Designing a nanobody against bacteriohemerythrin

The target is bacteriohemerythrin: MQRFAWTEQLQTGVPMIDIQHKELVCAVNDLADAIEQGRGSAAIKQLIAFMKYYAEWHFGNEESCAEKYQCPLAEVNRCAHKQFIEMIEELQQQYRDSQADAAIATQIHGKLADWLVNHIMKIDKQIGQHICAHASG

The starting nanobody, numbered sequentially along its chain: QVQLVETGGGLVQPGGSLKLSCAASGSSISDFRLGWYRQAPGKQRELVATMLPNGKSFSEDSVKGRFTISRDNAKNTVYLQMNSLKPEDTAVYYCNAFDFTEPREDYWGQGTQVTVSS

Predicted complex (target, then binder):
Amino acid sequence: MQRFAWTEQLQTGVPMIDIQHKELVCAVNDLADAIEQGRGSAAIKQLIAFMKYYAEWHFGNEESCAEKYQCPLAEVNRCAHKQFIEMIEELQQQYRDSQADAAIATQIHGKLADWLVNHIMKIDKQIGQHICAHASG
Amino acid sequence: QVQLVETGGGLVQPGGSLKLSCAASGSSISDFRLGWYRQAPGKQRELVATMLPNGKSFSEDSVKGRFTISRDNAKNTVYLQMNSLKPEDTAVYYCNAFDFTEPREDYWGQGTQVTVSS
Repeated sequence: MQRFAWTEQLQTGVPMIDIQHKELVCAVNDLADAIEQGRGSAAIKQLIAFMKYYAEWHFGNEESCAEKYQCPLAEVNRCAHKQFIEMIEELQQQYRDSQADAAIATQIHGKLADWLVNHIMKIDKQIGQHICAHASG
Repeated sequence: QVQLVETGGGLVQPGGSLKLSCAASGSSISDFRLGWYRQAPGKQRELVATMLPNGKSFSEDSVKGRFTISRDNAKNTVYLQMNSLKPEDTAVYYCNAFDFTEPREDYWGQGTQVTVSS
């Protein structure tokens, strides 16, 4: 399973957001480790739940910053965050319904990893650029 | 419900060291995201260092290599080891513990003053 390393290309320039993104990358890699090590469904369920709750918390922080600085992408970002949470909730249900199928856990990991990197690169970096340009003025 | 109490702040010369402690009571913080924040006069509170429940830690670039967050789950306590202190590290330091279970709860200490001056 693929692991994601933090790179400077992922930086938004807002220190709080960048640390929270590093923490999310760490959590995605922890999920991959748990699946590959065969740590069992209870551990995998706990890691997915942590990631969902962490993401909701992180999204709230990011949305508050985007609103404070009146970022043009604030609403697009909020909609993307809502869609991500709905996707995770659907995948959690599929995992439960499959009686903890390892293939579903692998699918969840892949969707989380792909979404996170793409979202940072397409939306969060632009929000970070706007915040940095307006925080001094 | 969790209460956090910071100790270990004080006056220190540039280049010196301090170790901050944050004792938690009420519930175990072993599964929480832990953090240290600081606020200098006239500035916004900023993140200094964090630790995830899995024990992995992260620090803000300005303190990287100088400050280390750690925890002792048996004592329900989180620490910040601060080395090579500089005048710009002068601030009130706050302990934070965040419970990611439902309902999500965010706990803060009252803060401890760190002053770095000659």

All structures and outcomes here are a model's predictions, plausible but untested by experiment.

Trial 1. What does K56R+E102P do to the starting design, our first reference? The binder's K56, in CDR2, rests against the target's C26, while E102, in CDR3, has no lasting contact.

Prediction: Computed binding goes up, and this variant becomes the reference. R56 keeps C26 and adds a salt bridge to the target's D30. P102 and its neighbour T101 pack against the target's Y53, and the binder's R104 gains the target's W57, though L52 lets go of C26. The new charge pair, a stiffer CDR3 or both may be responsible.

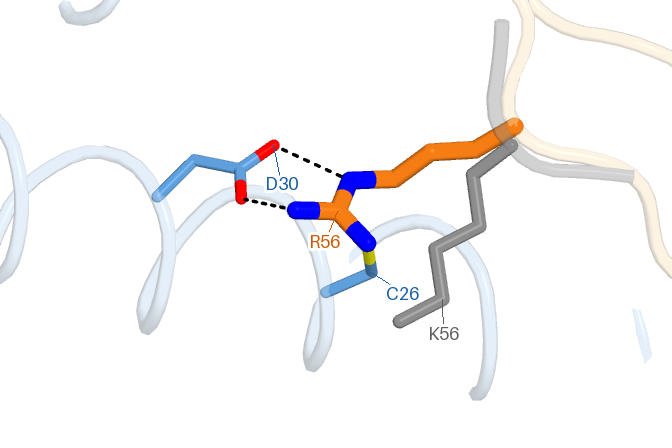
K56R beside the target's C26 and D30, with the old side chain gray, the new one orange and target residues blue. Dashes in these pictures mark polar contacts in a single prediction; the discussion ignores those that don't recur across predictions.

Trial 2. How does T50I+F58M fare? Both sit in CDR2, where T50 hydrogen-bonds to the target's E23 and F58 lies across its K22, E23 and C26.

Prediction: Predicted affinity falls sharply, and the model cannot place the binder reliably. Isoleucine has no hydroxyl to offer E23, and methionine lacks a broad ring, so either could be at fault.

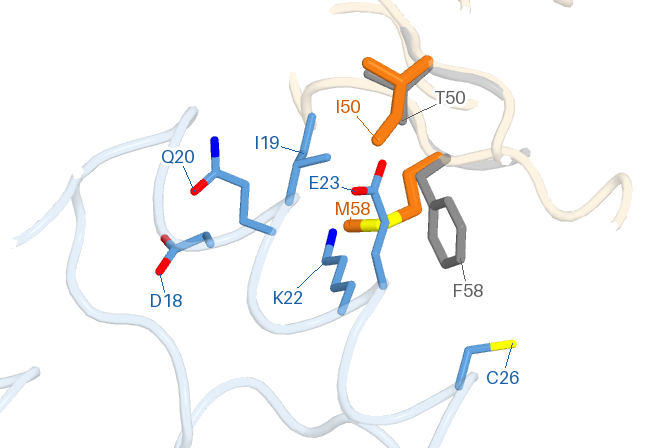
T50I+F58M overlaid on the reference pose, with the target's D18, I19, Q20, K22, E23 and C26.

Trial 3. What follows from R56L+S59G in CDR2? R56 contacts the target's C26 and D30, whereas S59 only grazes its I19 and K22.

Prediction: Computed binding goes far down, with no dependable arrangement of the complex. Leucine cannot form the salt bridge, and glycine may loosen the backbone beside the binder's F58.

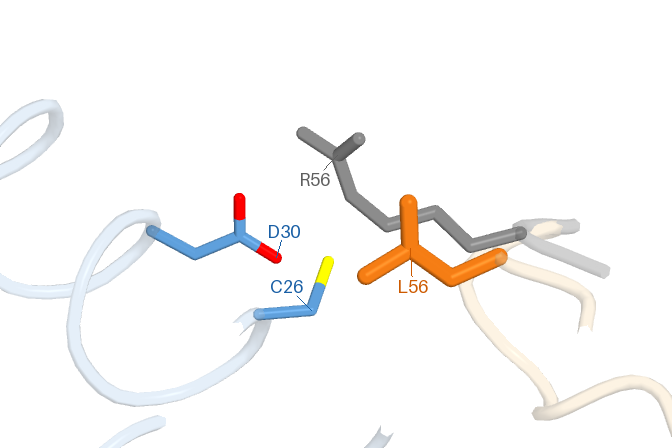
R56L overlaid on the reference pose, with the target's C26 and D30.

Trial 4. What about F58N alone? It puts a small polar amide in place of the ring covering the target's K22, E23 and C26.

Prediction: Predicted affinity falls. N58 reaches only K22, and the binder's framework K64 now sits close to that same positive residue. The ring probably matters because it buries the cysteine and the nonpolar stems of the charged side chains along this helix.

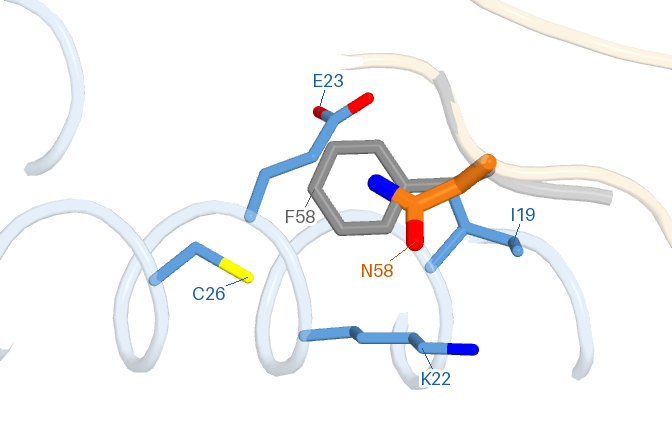
F58N with the target's I19, K22, E23 and C26.

Trial 5. Where does R33L+F100Y lead? R33, in CDR1, forms a salt bridge with the target's E23 and leans on its W57. F100, in CDR3, nestles among the target's aromatic F50, Y53, Y54 and W57.

Prediction: There is a large fall in predicted affinity, and the binder's position becomes uncertain. E23 loses its positive partner, and tyrosine may push a hydroxyl into a largely nonpolar patch. The two effects cannot be separated.

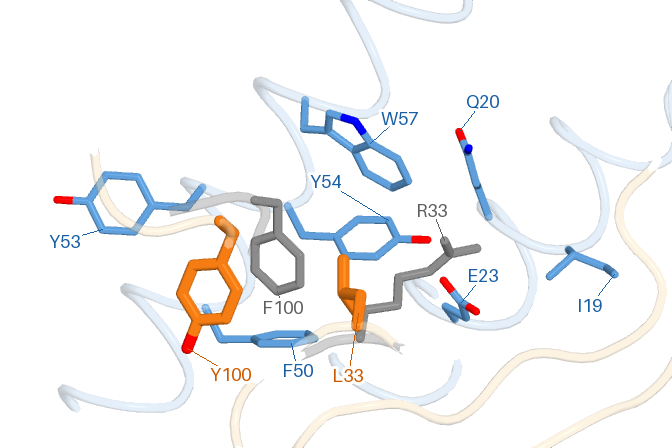
R33L+F100Y overlaid on the reference pose, with the target's I19, Q20, E23, F50, Y53, Y54 and W57.

Trial 6. What is the effect of L52G+R104E? L52, in CDR2, touches the target's E23. R104, in CDR3, pairs with the target's E56 and lies against its W57.

Prediction: Computed binding goes down steeply, and no trustworthy complex emerges. Glutamate would be expected to repel E56, while glycine gives up the leucine's packing.

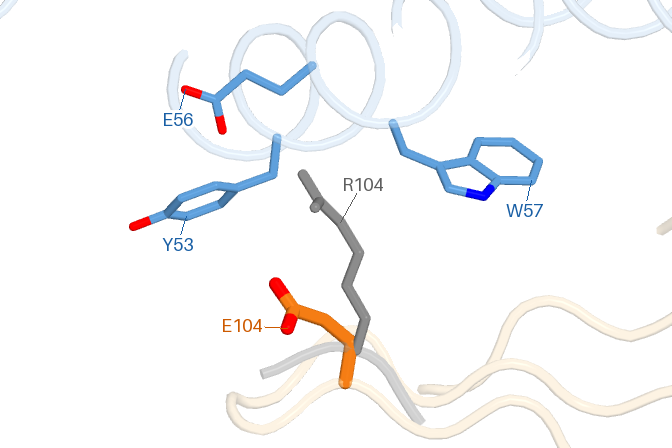
R104E overlaid on the reference pose, with the target's Y53, E56 and W57.

Trial 7. How does R104Y compare? An uncharged ring replaces the arginine that meets the target's E56 and W57.

Prediction: Predicted affinity falls a long way, leaving the binding geometry unresolved. Tyrosine could in principle pack against tryptophan, but it cannot form a salt bridge, which suggests that the charge matters.

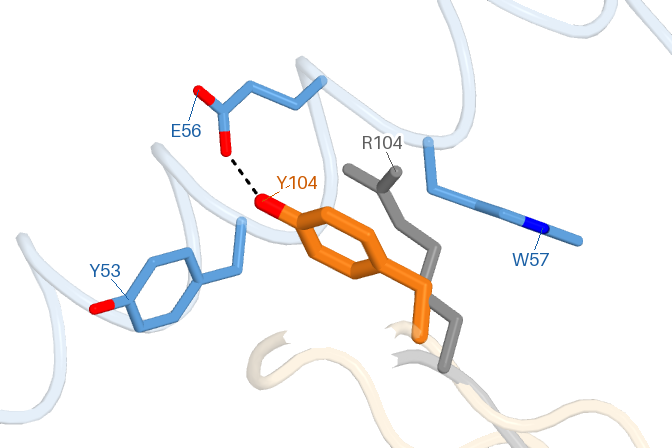
R104Y with the target's Y53, E56 and W57.

Trial 8. What happens with F100I? A smaller, branched side chain replaces the ring set among the target's F50, Y53, Y54 and W57.

Prediction: Predicted affinity rises, and the reference now includes F100I. Isoleucine touches the same aromatic residues, and the binder's R104 gains a hydrogen bond to the backbone of the target's Y53. A compact hydrophobic group may let CDR3 settle more snugly.

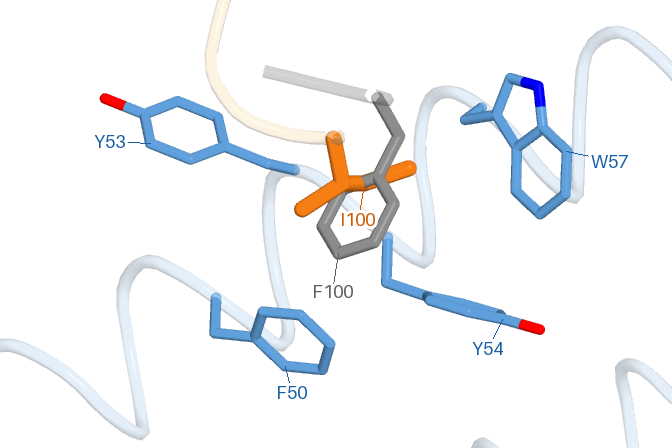
F100I with the target's F50, Y53, Y54 and W57.

Trial 9. What comes of F58I+I100W? In the reference, F58 covers the target's I19, K22, E23 and C26, and I100 occupies its aromatic patch.

Prediction: Computed binding goes down by a wide margin. I58 loses I19 but keeps the rest. W100 touches the target's A49, F50 and Y53 and no longer meets Y54 or W57. Tryptophan may be too bulky to seat in the same place, though the missing ring at 58 could contribute.

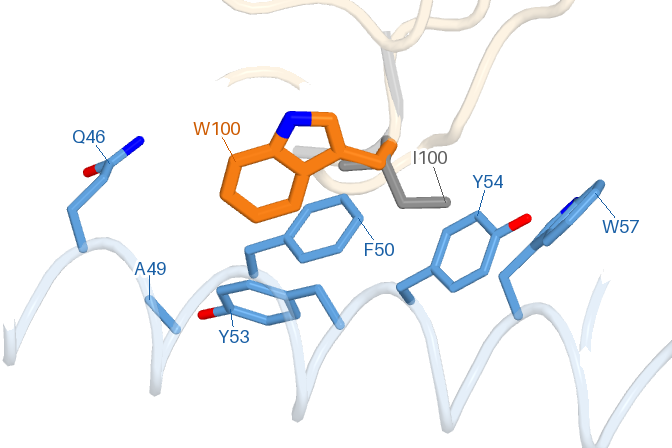
I100W with the target's Q46, A49, F50, Y53, Y54 and W57.

Trial 10. What does F98L do? This CDR3 phenylalanine packs against the target's W57.

Prediction: Predicted affinity holds about level, so the reference keeps F98. Leucine maintains the contact, suggesting that nonpolar bulk is enough here without an aromatic ring.

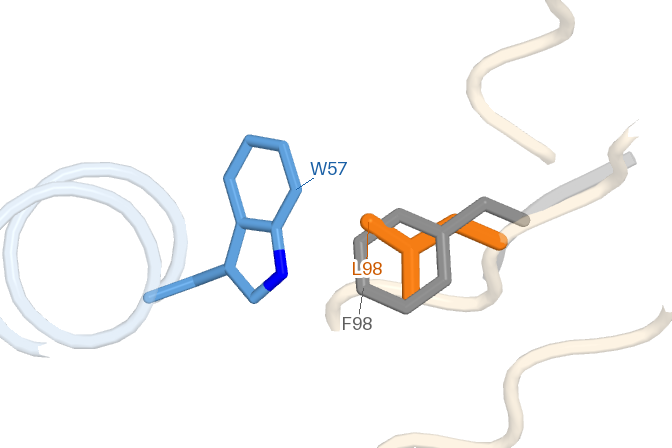
F98L with the target's W57.

Trial 11. How does the interface respond to S59F? The serine only brushes the target's I19 and K22.

Prediction: Computed binding is essentially unchanged, and S59 stays. The new ring merely skims I19. Elsewhere, the binder's R56 packs against the target's D30, and I100 slips off the target's W57. Position 59 seems too peripheral for added bulk to pay.

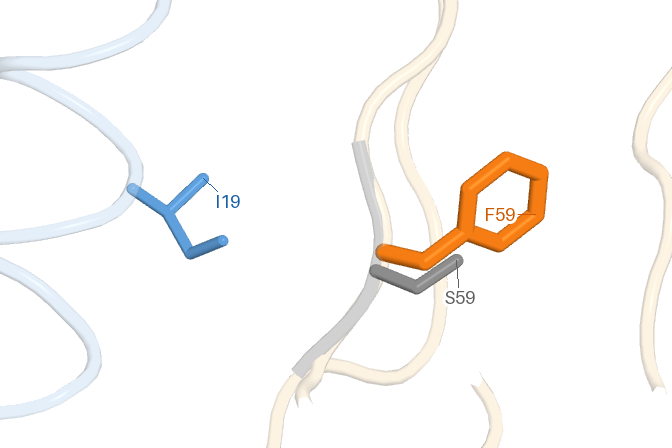
S59F with the target's I19.

Trial 12. What about D99R? It reverses the charge of a CDR3 residue that has no persistent contact with the target.

Prediction: Computed binding goes up, and D99R joins the reference. R99 makes no lasting contact either, but the binder's T101 gains the target's F50, while I100 loses the target's W57. The contacts do not clearly explain the gain, which might reflect loop shape or overall charge.

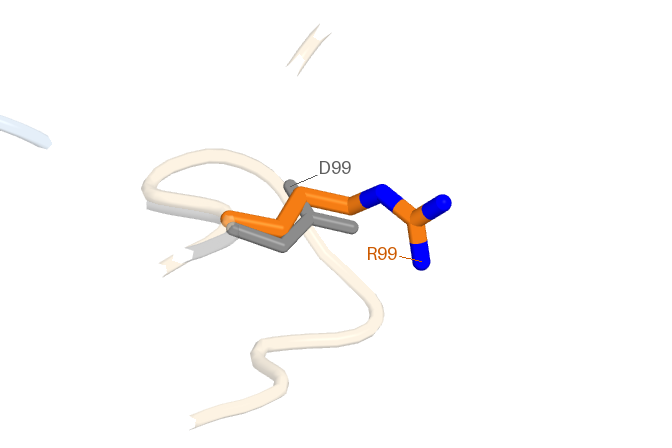
D99R, with no target residue near enough to be drawn.

Trial 13. Where does T50N+I100M take the design? The binder's T50 hydrogen-bonds to the target's E23, and I100 now packs against the target's F50, Y53 and Y54.

Prediction: Predicted affinity falls heavily, and the model finds no convincing way to seat the binder. Asparagine remains polar and methionine hydrophobic, so shape may matter at one or both positions.

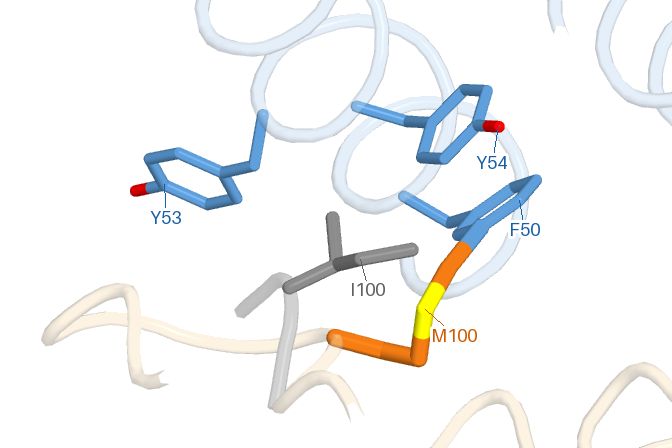
I100M with the target's F50, Y53 and Y54.

Trial 14. What is the result of R104L? The arginine pairs with the target's E56, rests on its W57 and hydrogen-bonds to the backbone of its Y53.

Prediction: Down goes computed binding, and by a lot. L104 has no stable contact with the target. As with tyrosine and glutamate, the likely problem is losing a long, positive side chain that can pack and make polar bonds at once.

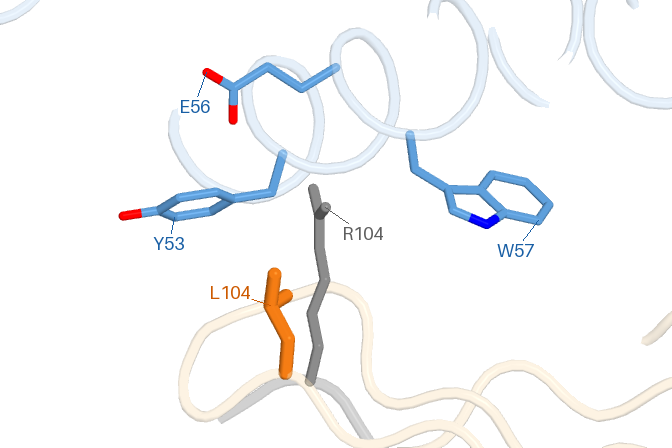
R104L with the target's Y53, E56 and W57.

Trial 15. How does S59R fare? A long, charged side chain replaces a serine that lightly touches the target's I19.

Prediction: Predicted affinity barely moves, and the reference stands. Arginine also just grazes I19, which fits a tolerant position at the edge of the interface.

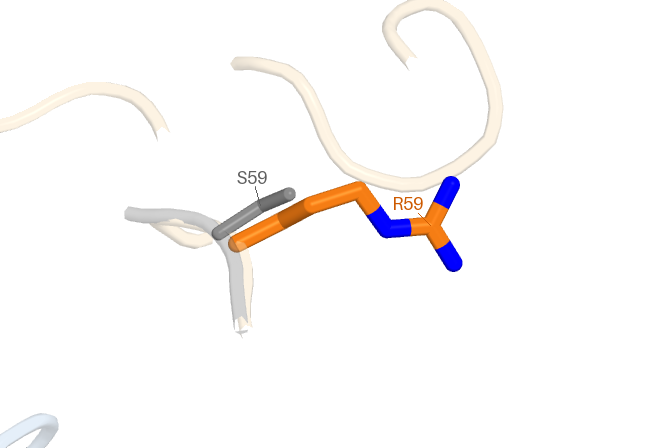
S59R, with no target residue near enough to be drawn.

Trial 16. What does I100R bring? It introduces a positive charge where isoleucine meets the target's F50, Y53 and Y54.

Prediction: Predicted affinity falls dramatically, and the binder's placement is in doubt. Arginine can stack on aromatic rings, but here it is probably too long and its charge too costly to bury.

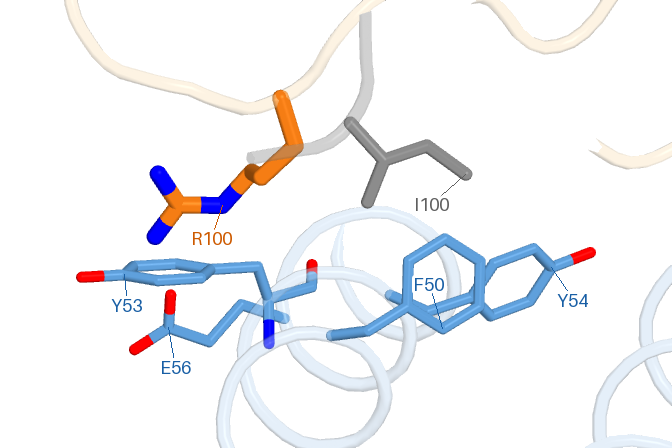
I100R overlaid on the reference pose, with the target's F50, Y53, Y54 and E56.

The best design carries K56R+D99R+F100I+E102P. Its predicted affinity is far above that of the start, and its interface is modelled with confidence.

Its sequence is: QVQLVETGGGLVQPGGSLKLSCAASGSSISDFRLGWYRQAPGKQRELVATMLPNGRSFSEDSVKGRFTISRDNAKNTVYLQMNSLKPEDTAVYYCNAFRITPPREDYWGQGTQVTVSS

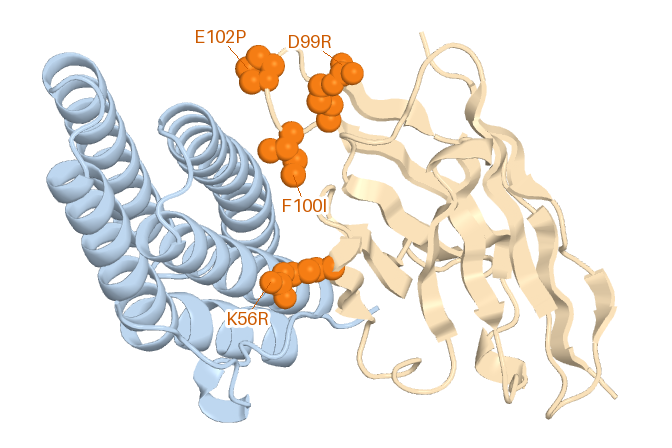
The whole final complex, with the target pale blue, the binder pale orange and the side chains that differ from the start as orange spheres.

What does this target want from a binder? The predictions favor nonpolar packing on its helices, with positive side chains meeting its acidic residues. Single changes give the clearest guidance. Binder position 104 favors arginine, facing the target's E56, W57 and Y53 backbone. Position 100 favors a compact isoleucine against the target's F50, Y53 and Y54. Position 58 favors phenylalanine over a small polar residue for covering the target's K22, E23 and C26. Arginine at 99 also helps, apparently indirectly.

Other preferences rest on paired changes and are less certain. They favor keeping the binder's R33, T50 and L52 around the target's E23, R56 against its D30, and P102 on its Y53. There is some freedom at binder position 98, which accepts phenylalanine or leucine, and at 59, which accepts serine, phenylalanine or arginine.

The predictions argue against removing or reversing the charge at 104, putting arginine at 100, or giving up the ring at 58. Tyrosine, tryptophan and methionine at 100 also deserve caution, although each was tried only alongside another change.